The starting design is a 123-residue nanobody modelled against a DUF1566 domain-containing protein from Pseudomonas.

Target sequence: MTEQQKLTPPAIGEIWQGQGGIYAGIVPARNGAQAYHLIIGDELGRFEWGPYGEDSPAKSMIDGLANTQAMVESDANYPAAVAAYEHKADGHADFYLPAAAELYEAWLNLGSNDFGWVWSSSQRSAINAFILGFGGGFQLNHGKYDEFRVRPVRRLLIQ

Starting nanobody: AVQLQASGGGFVQPGGSLRLSCAASGFTISSYLMGWFRQAPGKEREFVSAINKSGSKTYYADSVKGRFTISRDNSKNTVYLQMNSLRAEDTATYYCAAEYSNSDNPVDGDIYWGQGTQVTVSS

Backbone model:
């Protein structure tokens, strides 16, 4: 694979060779942050989100990398975030648990698919966090001790 | 009508024990994560304990671990909190709560709250 092929995305929904997963399109620039390509990795299984009844530092609706880093650096146990953070594929180790808006953007770009209901890294309250259903693009919230699918993502800044 | 009826509170000396019960009516708890929260006057409500729908996992706040035990009996539509080695700081109104738990067919997470039962631990 040439260096140019690694920097040029495939069609949305196709595997981006060498980049760790499926190309899920662009997350647009917002709130001072640059736009980036979003790559969705393999489903890692089902995990709890984190401690029920405890406030989490993971409060961004848009920045799943920041949310994930805050959770994995915490003394508390965040199984979903840790699973995403520890994921490695195609030589990349910069995966994270996507924020609610990143999941929604992925659904907008990919359309409805069979990924099911997946955890976001975005806390709604001390007792629940946001999930997204890829069957219809529905955002719901659910208790932190429920086990939902985790799909890690990584980002690649647009040059 | 959907109700959670908490009972079993009362006055107890430090080191004593109480057993709280929470009986549900108007719905079955078999699809619900059940929990206990408490609130002392002038403080925010805090998590105490939870148990998943099958009863296979239990969760405790650090302040009550080793002293409190949550259990459920789905056939009686009831959840319990056994409180041992009670301390003055356990004094609070205790609330049970139910949260729907179905990761294959989720709905938005509403929490049903019961009426509280008072626990007073006095020296």
């Amino acid at each position: 694979m040439t260096e140019q092929q690694k920097l040029t995305p495939p069609a949305i929904g196709e595997i981006w060779q060498g980049q760790g997963g499926i190309y899920a399109g662009i997350v647009p620039a917002r709130n001072g942050a640059q736009a980036y390509h979003l790559i969705i990795g393999d489903e890692l299984g089902r995990f709890e989100w984190g401690p029920y009844g405890e406030d989490s530092p993971a409060k961004s609706m848009i920045d799943g990398l920041a949310n994930t880093q805050a959770m994995v650096e915490s003394d508390a146990n965040y199984p979903a975030a840790v699973a995403a953070y520890e994921h490695k594929a195609d030589g990349h180790a910069d995966f994270y648990l996507p924020a609610a808006a990143e999941l929604y953007e992925a659904w907008l770009n990919l359309g409805s698919n069979d990924f099911g209901w997946v955890w976001s890294s975005s806390q709604r309250s001390a007792i629940n966090a946001f999930i997204l259903g890829f069957g219809g693009g529905f955002q719901l919230n659910h208790g932190k001790y429920d086990e939902f699918r985790v799909r890690p993502v990584r980002r690649l800044l647009i040059q | 009508a959907v109700q959670l009826q908490a009972s079993g509170g009362g006055f107890v000396q430090p080191g004593g024990s109480l057993r709280l019960s929470c009986a549900a009516s108007g719905f079955t708890i078999s699809s619900y994560l059940m929990g206990w929260f408490r609130q002392a006057p002038g403080k925010e409500r805090e998590f105490v304990s939870a148990i998943n729908k099958s009863g296979s996992k239990t969760y405790y706040a650090d302040s009550v671990k080793g002293r409190f035990t949550i259990s459920r009996d789905n056939s009686k539509n009831t959840v319990y909190l056994q409180m041992n080695s009670l301390r003055a700081e356990d004094t609070a109104t205790y609330y049970c709560a139910a949260e729907y738990s179905n990761s294959d067919n989720p709905v938005d997470g509403d929490i049903y709250w019961g009426q509280g039962t008072q626990v007073t631990v006095s020296s």

All structures and effects described here are computed predictions, not measurements. Numbering runs sequentially along each chain rather than by an antibody scheme.

Binder Leu33, Phe37, Phe47, Ala50 and Tyr59 gather around target Tyr52 and Tyr145, while binder Lys57 forms salt bridges with target Glu48 and Glu147. In CDR3, Glu99 hydrogen-bonds to target Tyr52 and the Gly143 backbone, Asp104 pairs with target Arg46, and Pro106 rests against target Trp117, Ile131, Leu140, His142 and Phe148. This design is the first parent sequence, and a mutant replaces the parent only if predicted affinity increases.

## Mutant 1: L33Y, S103I

L33Y with S103I decreases predicted affinity. Binder Ser103 hydrogen-bonds to target Arg46 and the Glu147 backbone, whereas isoleucine offers only packing. Tyrosine at binder position 33 keeps target Tyr145 but loses Tyr52. Either loss could contribute.

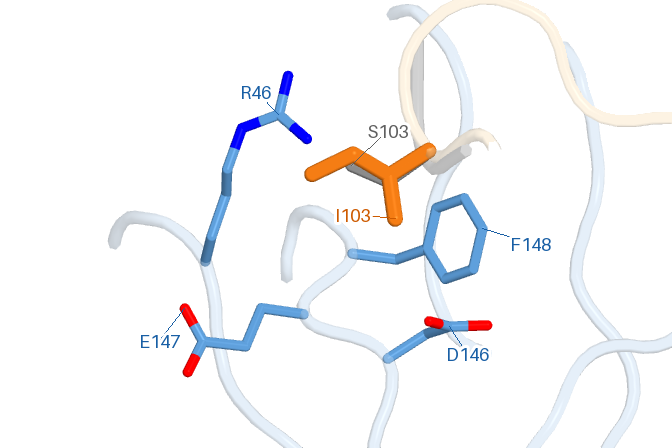
S103I is shown with the old side chain in gray, the new one in orange, and target Arg46, Asp146, Glu147 and Phe148 in blue. Each close-up shows one of several predicted models, with close polar atoms joined by dashes; the text counts only contacts that most of the models share.

## Mutant 2: Y59L, D104Q, D108T

Together, Y59L, D104Q and D108T sharply decrease predicted affinity. In the parent sequence, Tyr59 hydrogen-bonds to target Glu48, Asp104 pairs with target Arg46, and Asp108 hydrogen-bonds to target Asn141. The mutant cannot be placed reliably, perhaps because several polar anchors are disturbed at once.

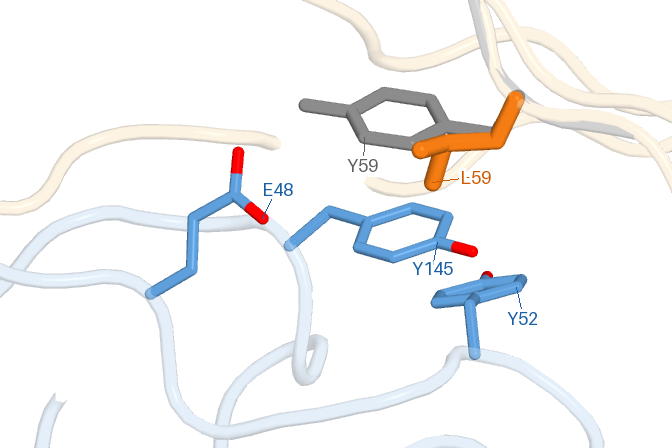
Y59L is overlaid on the parent pose beside target Glu48, Tyr52 and Tyr145.

## Mutant 3: S101P, D110N

With S101P and D110N, predicted affinity decreases and the binding geometry is uncertain. Proline lacks the hydroxyl that binder Ser101 offers target Asp146, and it restricts the backbone. Binder Asp110 has no consistent target contact, although an indirect role remains possible.

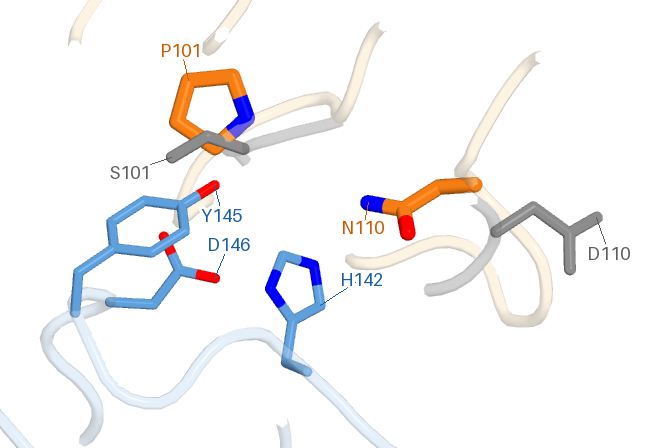
S101P and D110N appear with target His142, Tyr145 and Asp146.

## Mutant 4: K57H, Y59F

K57H and Y59F cause a large decrease in predicted affinity. No dependable pose emerges, but both original residues engage target Glu48. Histidine is shorter than lysine and mostly neutral, and phenylalanine has no hydroxyl, so that carboxylate plausibly loses both partners.

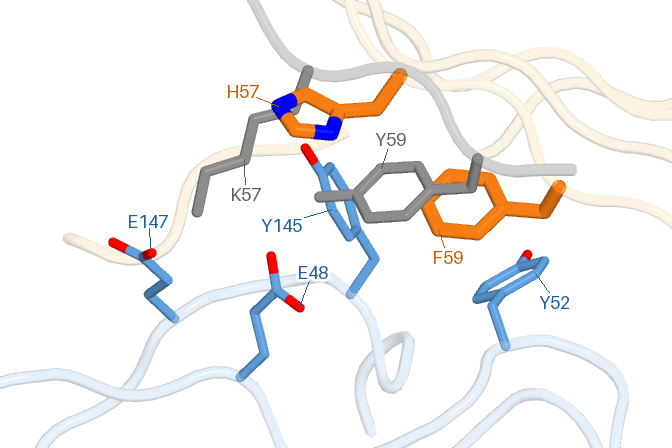
Y59F and K57H are shown with target Glu48, Tyr52, Tyr145 and Glu147.

## Mutant 5: Y59F, S101M, I111Y

Combining Y59F, S101M and I111Y decreases predicted affinity. Binder Phe59 lies against target Tyr52 and Tyr145 but cannot hydrogen-bond to Glu48, and binder Met101 only grazes the serine's former partner, target Asp146. A new hydrogen bond from binder Tyr111 to target Tyr52 apparently fails to compensate.

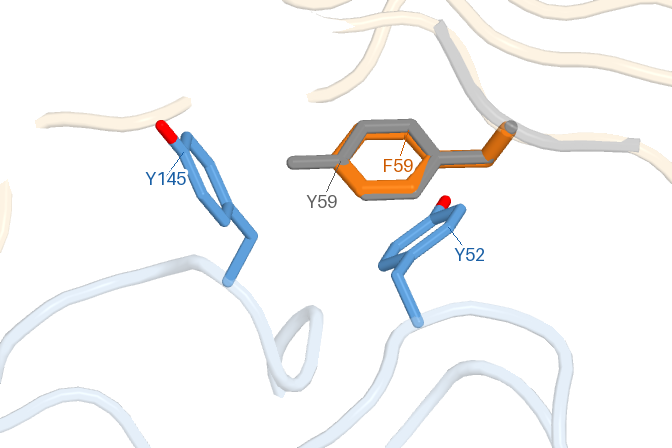
Y59F is shown beside target Tyr52 and Tyr145, with the old binder overlaid on the new pose.

## Mutant 6: K57H, Y100S

When K57H accompanies Y100S, predicted affinity decreases steeply, and the complex cannot be modelled with confidence. Binder Tyr100 only brushes target His142 and Asp146, so losing the salt bridges of binder Lys57 is the more obvious explanation. However, the tyrosine might also support the shape of CDR3.

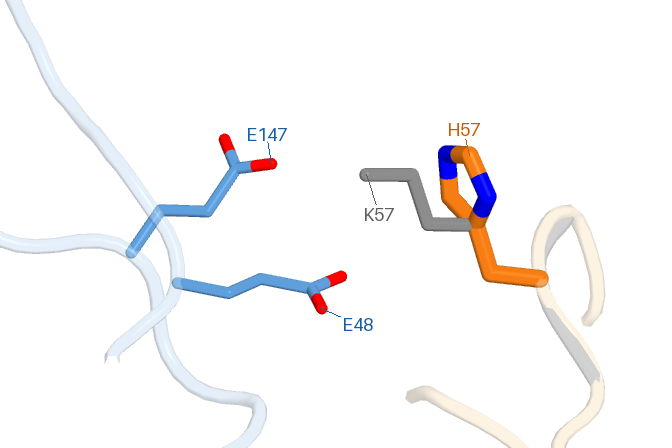
K57H is superimposed on the parent pose near target Glu48 and Glu147.

## Mutant 7: L33V, V107S, D108N

L33V, V107S and D108N decrease predicted affinity. The smaller binder Val33 no longer reaches target Tyr52. Binder Asn108 stays against target Leu140 but loses the hydrogen bonds to Asn141. These losses may outweigh a new backbone hydrogen bond from binder Ser107 to target His142.

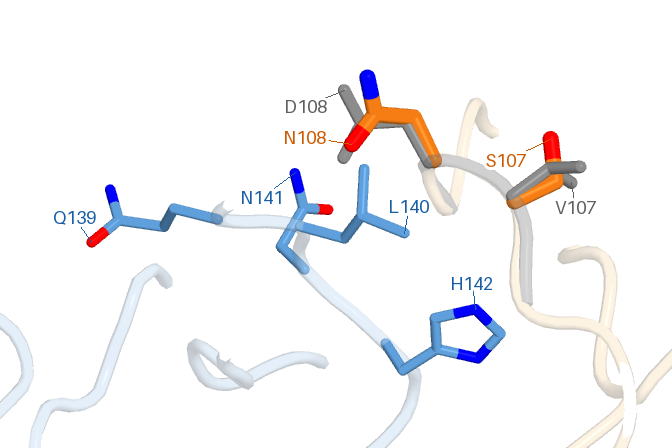
D108N and V107S appear with target Gln139, Leu140, Asn141 and His142.

## Mutant 8: S101N, P106W

With S101N and P106W, predicted affinity decreases greatly, and no reliable placement is found. Tryptophan may be too bulky for the largely hydrophobic target surface that binder Pro106 occupies, and it removes proline's backbone constraint. Asparagine at binder position 101 could also disturb the hydrogen bond to target Asp146.

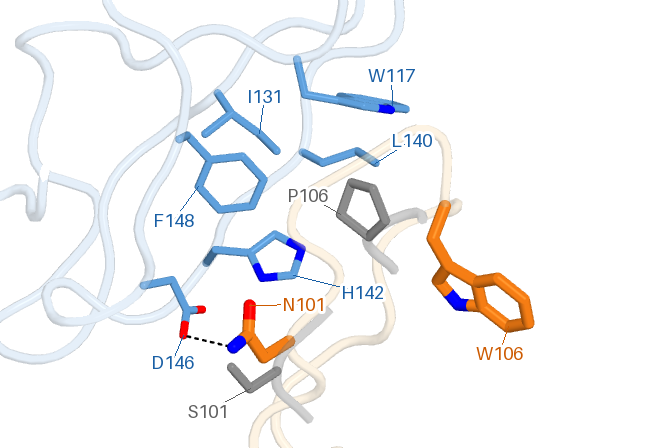
P106W and S101N are shown with target Trp117, Ile131, Leu140, His142, Asp146 and Phe148.

## Mutant 9: Y100S, D104E

Y100S paired with D104E decreases predicted affinity. Glutamate keeps the charge that binder Asp104 presents to target Arg46, but its extra length may misalign the salt bridge. The pose is uncertain, and removing the ring of binder Tyr100 could equally matter.

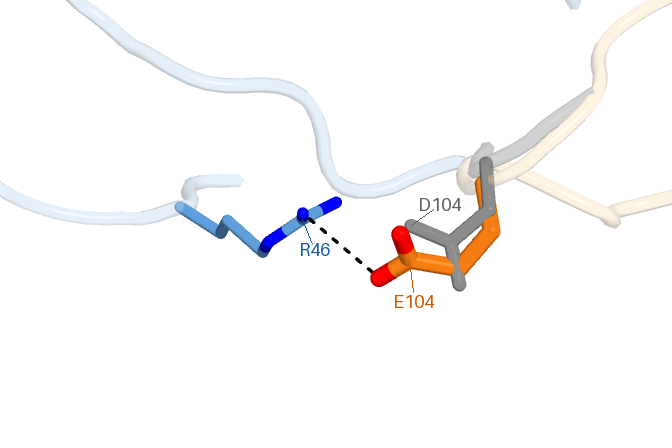
D104E is shown beside target Arg46.

## Mutant 10: K57I, S101K, I111Q

K57I, S101K and I111Q bring a large decrease in predicted affinity. They replace the binder's partners for target Glu48 and Glu147, for Asp146, and for Ile127, respectively. The new contacts cannot be assigned, but adding lysine near target Asp146 evidently does not rescue the combination.

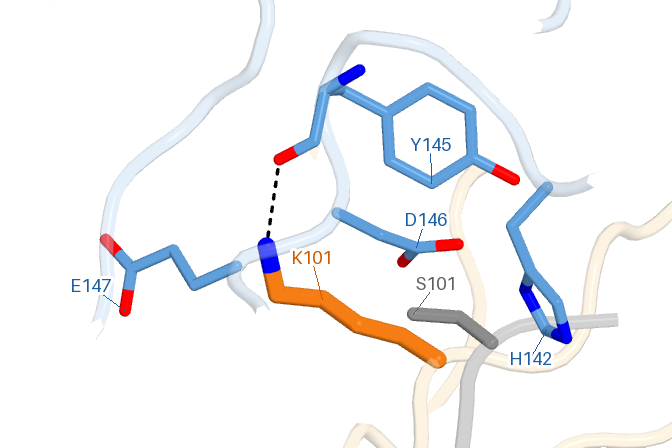
S101K appears with target His142, Tyr145, Asp146 and Glu147.

## Mutant 11: L33F, S103P, D108F

With L33F, S103P and D108F, predicted affinity increases, and this mutant becomes the parent sequence. Binder Phe33 contacts both target Tyr52 and Tyr145, binder Pro103 lies against target Asp146 and Phe148, and binder Phe108 meets target Leu140. The hydrogen bonds from binder positions 103 and 108 disappear, and binder Glu99 switches its hydrogen bond from target Tyr52 to Tyr145. Aromatic packing and a stiffer CDR3 may repay the polar losses, although no single mutation can be credited.

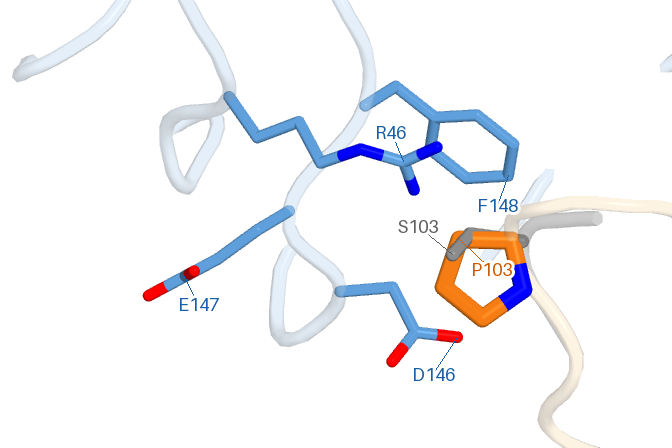
S103P is shown with target Arg46, Asp146, Glu147 and Phe148.

## Mutant 12: F33L, K53A, V107S

F33L, K53A and V107S decrease predicted affinity. Binder Leu33 retains target Tyr52 but loses Tyr145, as does the hydrogen bond from binder Glu99, which returns to Tyr52. Binder positions 53 and 107 make little or no contact before or after, so weaker engagement of target Tyr145 is a plausible cause.

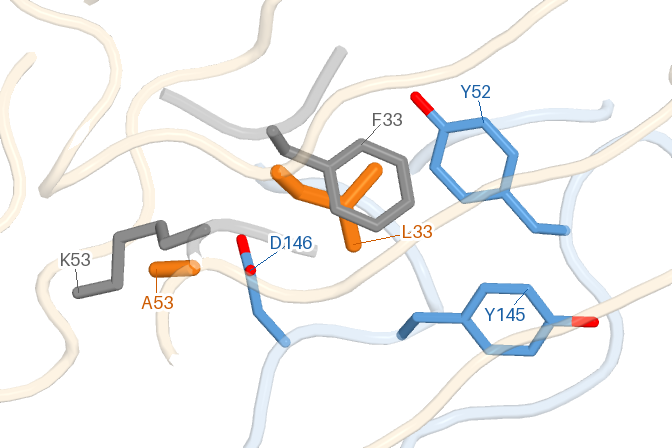
F33L and K53A appear with target Tyr52, Tyr145 and Asp146.

## Mutant 13: E99N, F108V

After E99N and F108V, predicted affinity decreases sharply, leaving no trustworthy pose. Asparagine may be too short to reproduce the hydrogen bonds from binder Glu99 to target Tyr145 and the Gly143 backbone. Valine also has less surface to offer target Leu140.

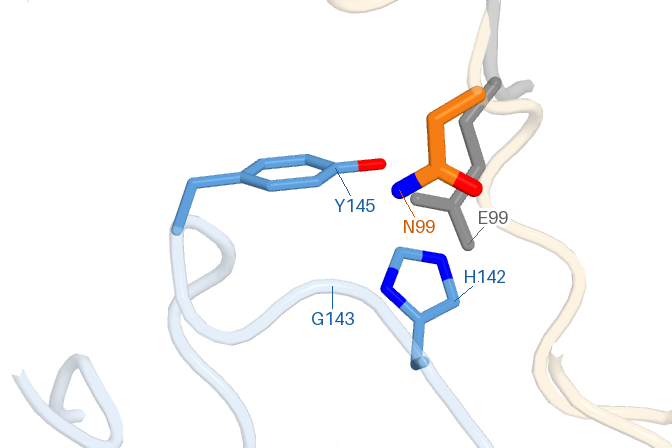
E99N is overlaid on the parent pose with target His142, Gly143 and Tyr145.

## Mutant 14: F33M, P106I, V107A

The combination of F33M, P106I and V107A greatly decreases predicted affinity. The mutant's geometry is unresolved. Binder Val107 is peripheral, so the likelier causes are losing the aromatic ring beside target Tyr52 and Tyr145 or the compact proline against target Trp117, Ile131 and Phe148.

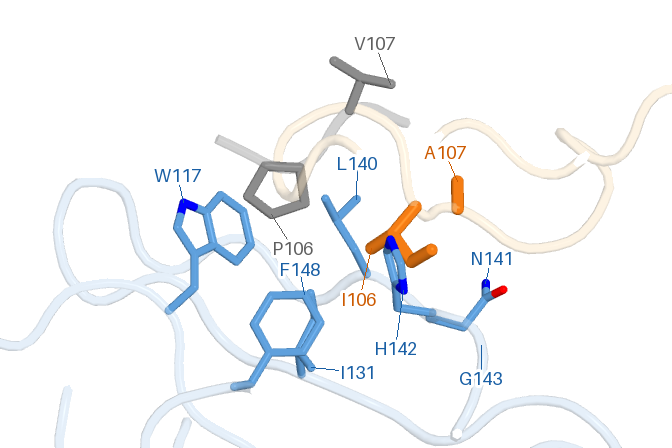
P106I and V107A are superimposed on the parent pose near target residues including Trp117, Ile131, Leu140 and Phe148.

## Mutant 15: S56G, F108D

S56G with F108D increases predicted affinity, and both mutations pass into the parent sequence. Binder position 56 has no persistent target contact in either form, and the restored Asp108 rests against target Leu140 as phenylalanine does. The contacts do not explain the gain.

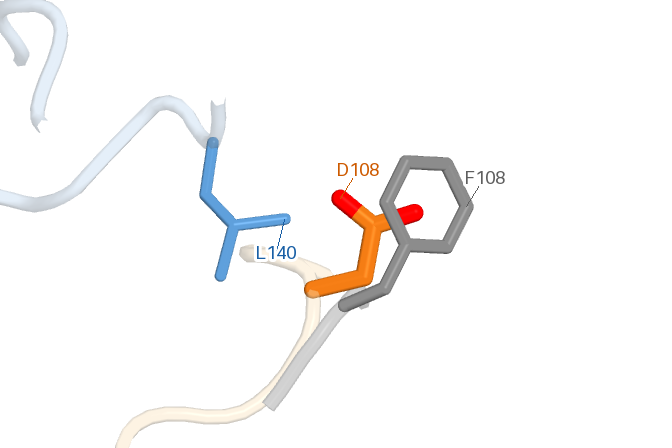
F108D is shown beside target Leu140.

## Mutant 16: A50V, I111K

With A50V and I111K, predicted affinity decreases. Binder Val50 adds contact with target Tyr145, while binder Glu99 loses its packing there, which may indicate crowding. Binder Lys111 skims the target, as isoleucine does, but brings a charge near target Ile127. Other contacts are gained, so the cause remains unclear.

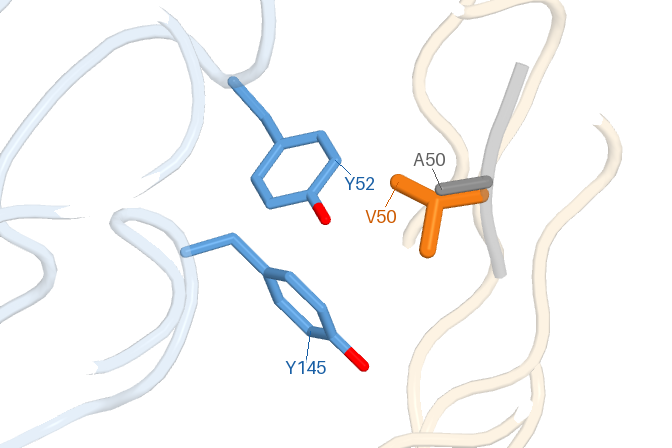
A50V appears with target Tyr52 and Tyr145.

## Mutant 17: N105R, V107S, D108F

N105R, V107S and D108F increase predicted affinity and are carried forward. Binder Phe108 now spans target Trp117, Phe138 and Leu140, whereas aspartate meets only Leu140, and binder Asp104 gains a salt bridge with target Arg149. The broader hydrophobic contact may underlie the increase. Binder Arg105 and Ser107 make little or no contact but might reshape the loop, since Phe108 reaches only target Leu140 in mutant 11.

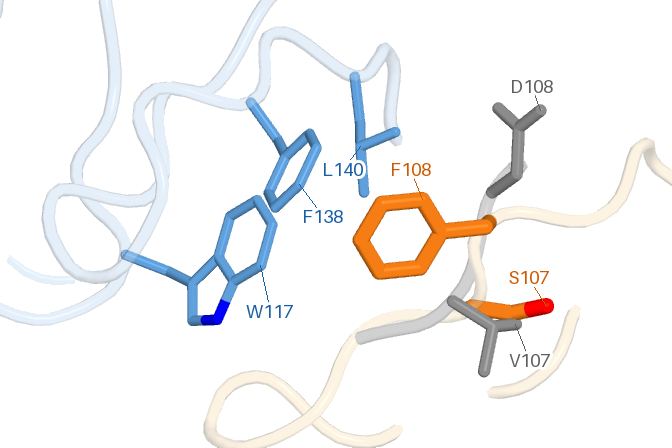
D108F and V107S are shown with target Trp117, Phe138 and Leu140.

## Mutant 18: F33S, Y59H

F33S and Y59H produce a large decrease in predicted affinity. Both original rings lie against target Tyr52 and Tyr145. A small serine and a more polar histidine probably dismantle this aromatic cluster, although the modelled pose is too uncertain to confirm it.

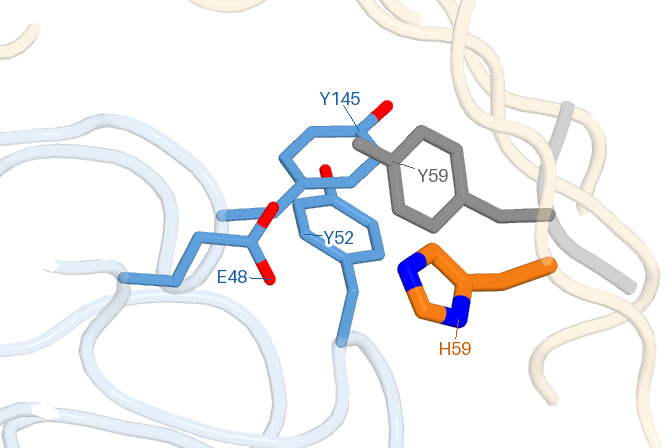
Y59H is overlaid on the parent pose beside target Glu48, Tyr52 and Tyr145.

## What the predictions favor

Mutant 17 is the best design overall, with far higher predicted affinity than the start. It carries L33F, S56G, S103P, N105R, V107S and D108F.

Final sequence: AVQLQASGGGFVQPGGSLRLSCAASGFTISSYFMGWFRQAPGKEREFVSAINKSGGKTYYADSVKGRFTISRDNSKNTVYLQMNSLRAEDTATYYCAAEYSNPDRPSFGDIYWGQGTQVTVSS

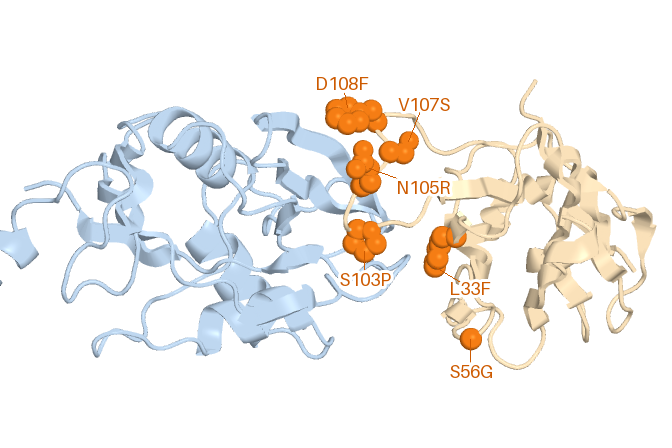
The final complex is shown with the target in pale blue, the binder in pale orange, and side chains that differ from the start as orange spheres.

The predictions favor covering two hydrophobic areas of the target. Tyr52 and Tyr145 suit aromatic partners, namely binder Phe33 and Tyr59, supported by Phe47 and a small Ala50. The target surface formed by Trp117, Ile131, Phe138, Leu140 and Phe148 suits compact prolines at binder positions 103 and 106 and phenylalanine at 108. The last preference appears to depend on context, since a return to aspartate also accompanies a gain.

Around these areas, the favored designs keep specific polar pairs: binder Lys57 with target Glu48, binder Glu99 with target Gly143 and Tyr145, binder Ser101 with target Asp146, and binder Asp104 with target Arg46 and Arg149.

The predictions disfavor combinations that remove the charge at binder position 57, 99 or 104, put a small residue at 33, or replace Tyr59, Ser101, Pro106 or Ile111. Because every mutant carries several mutations, these preferences for individual positions remain inferences.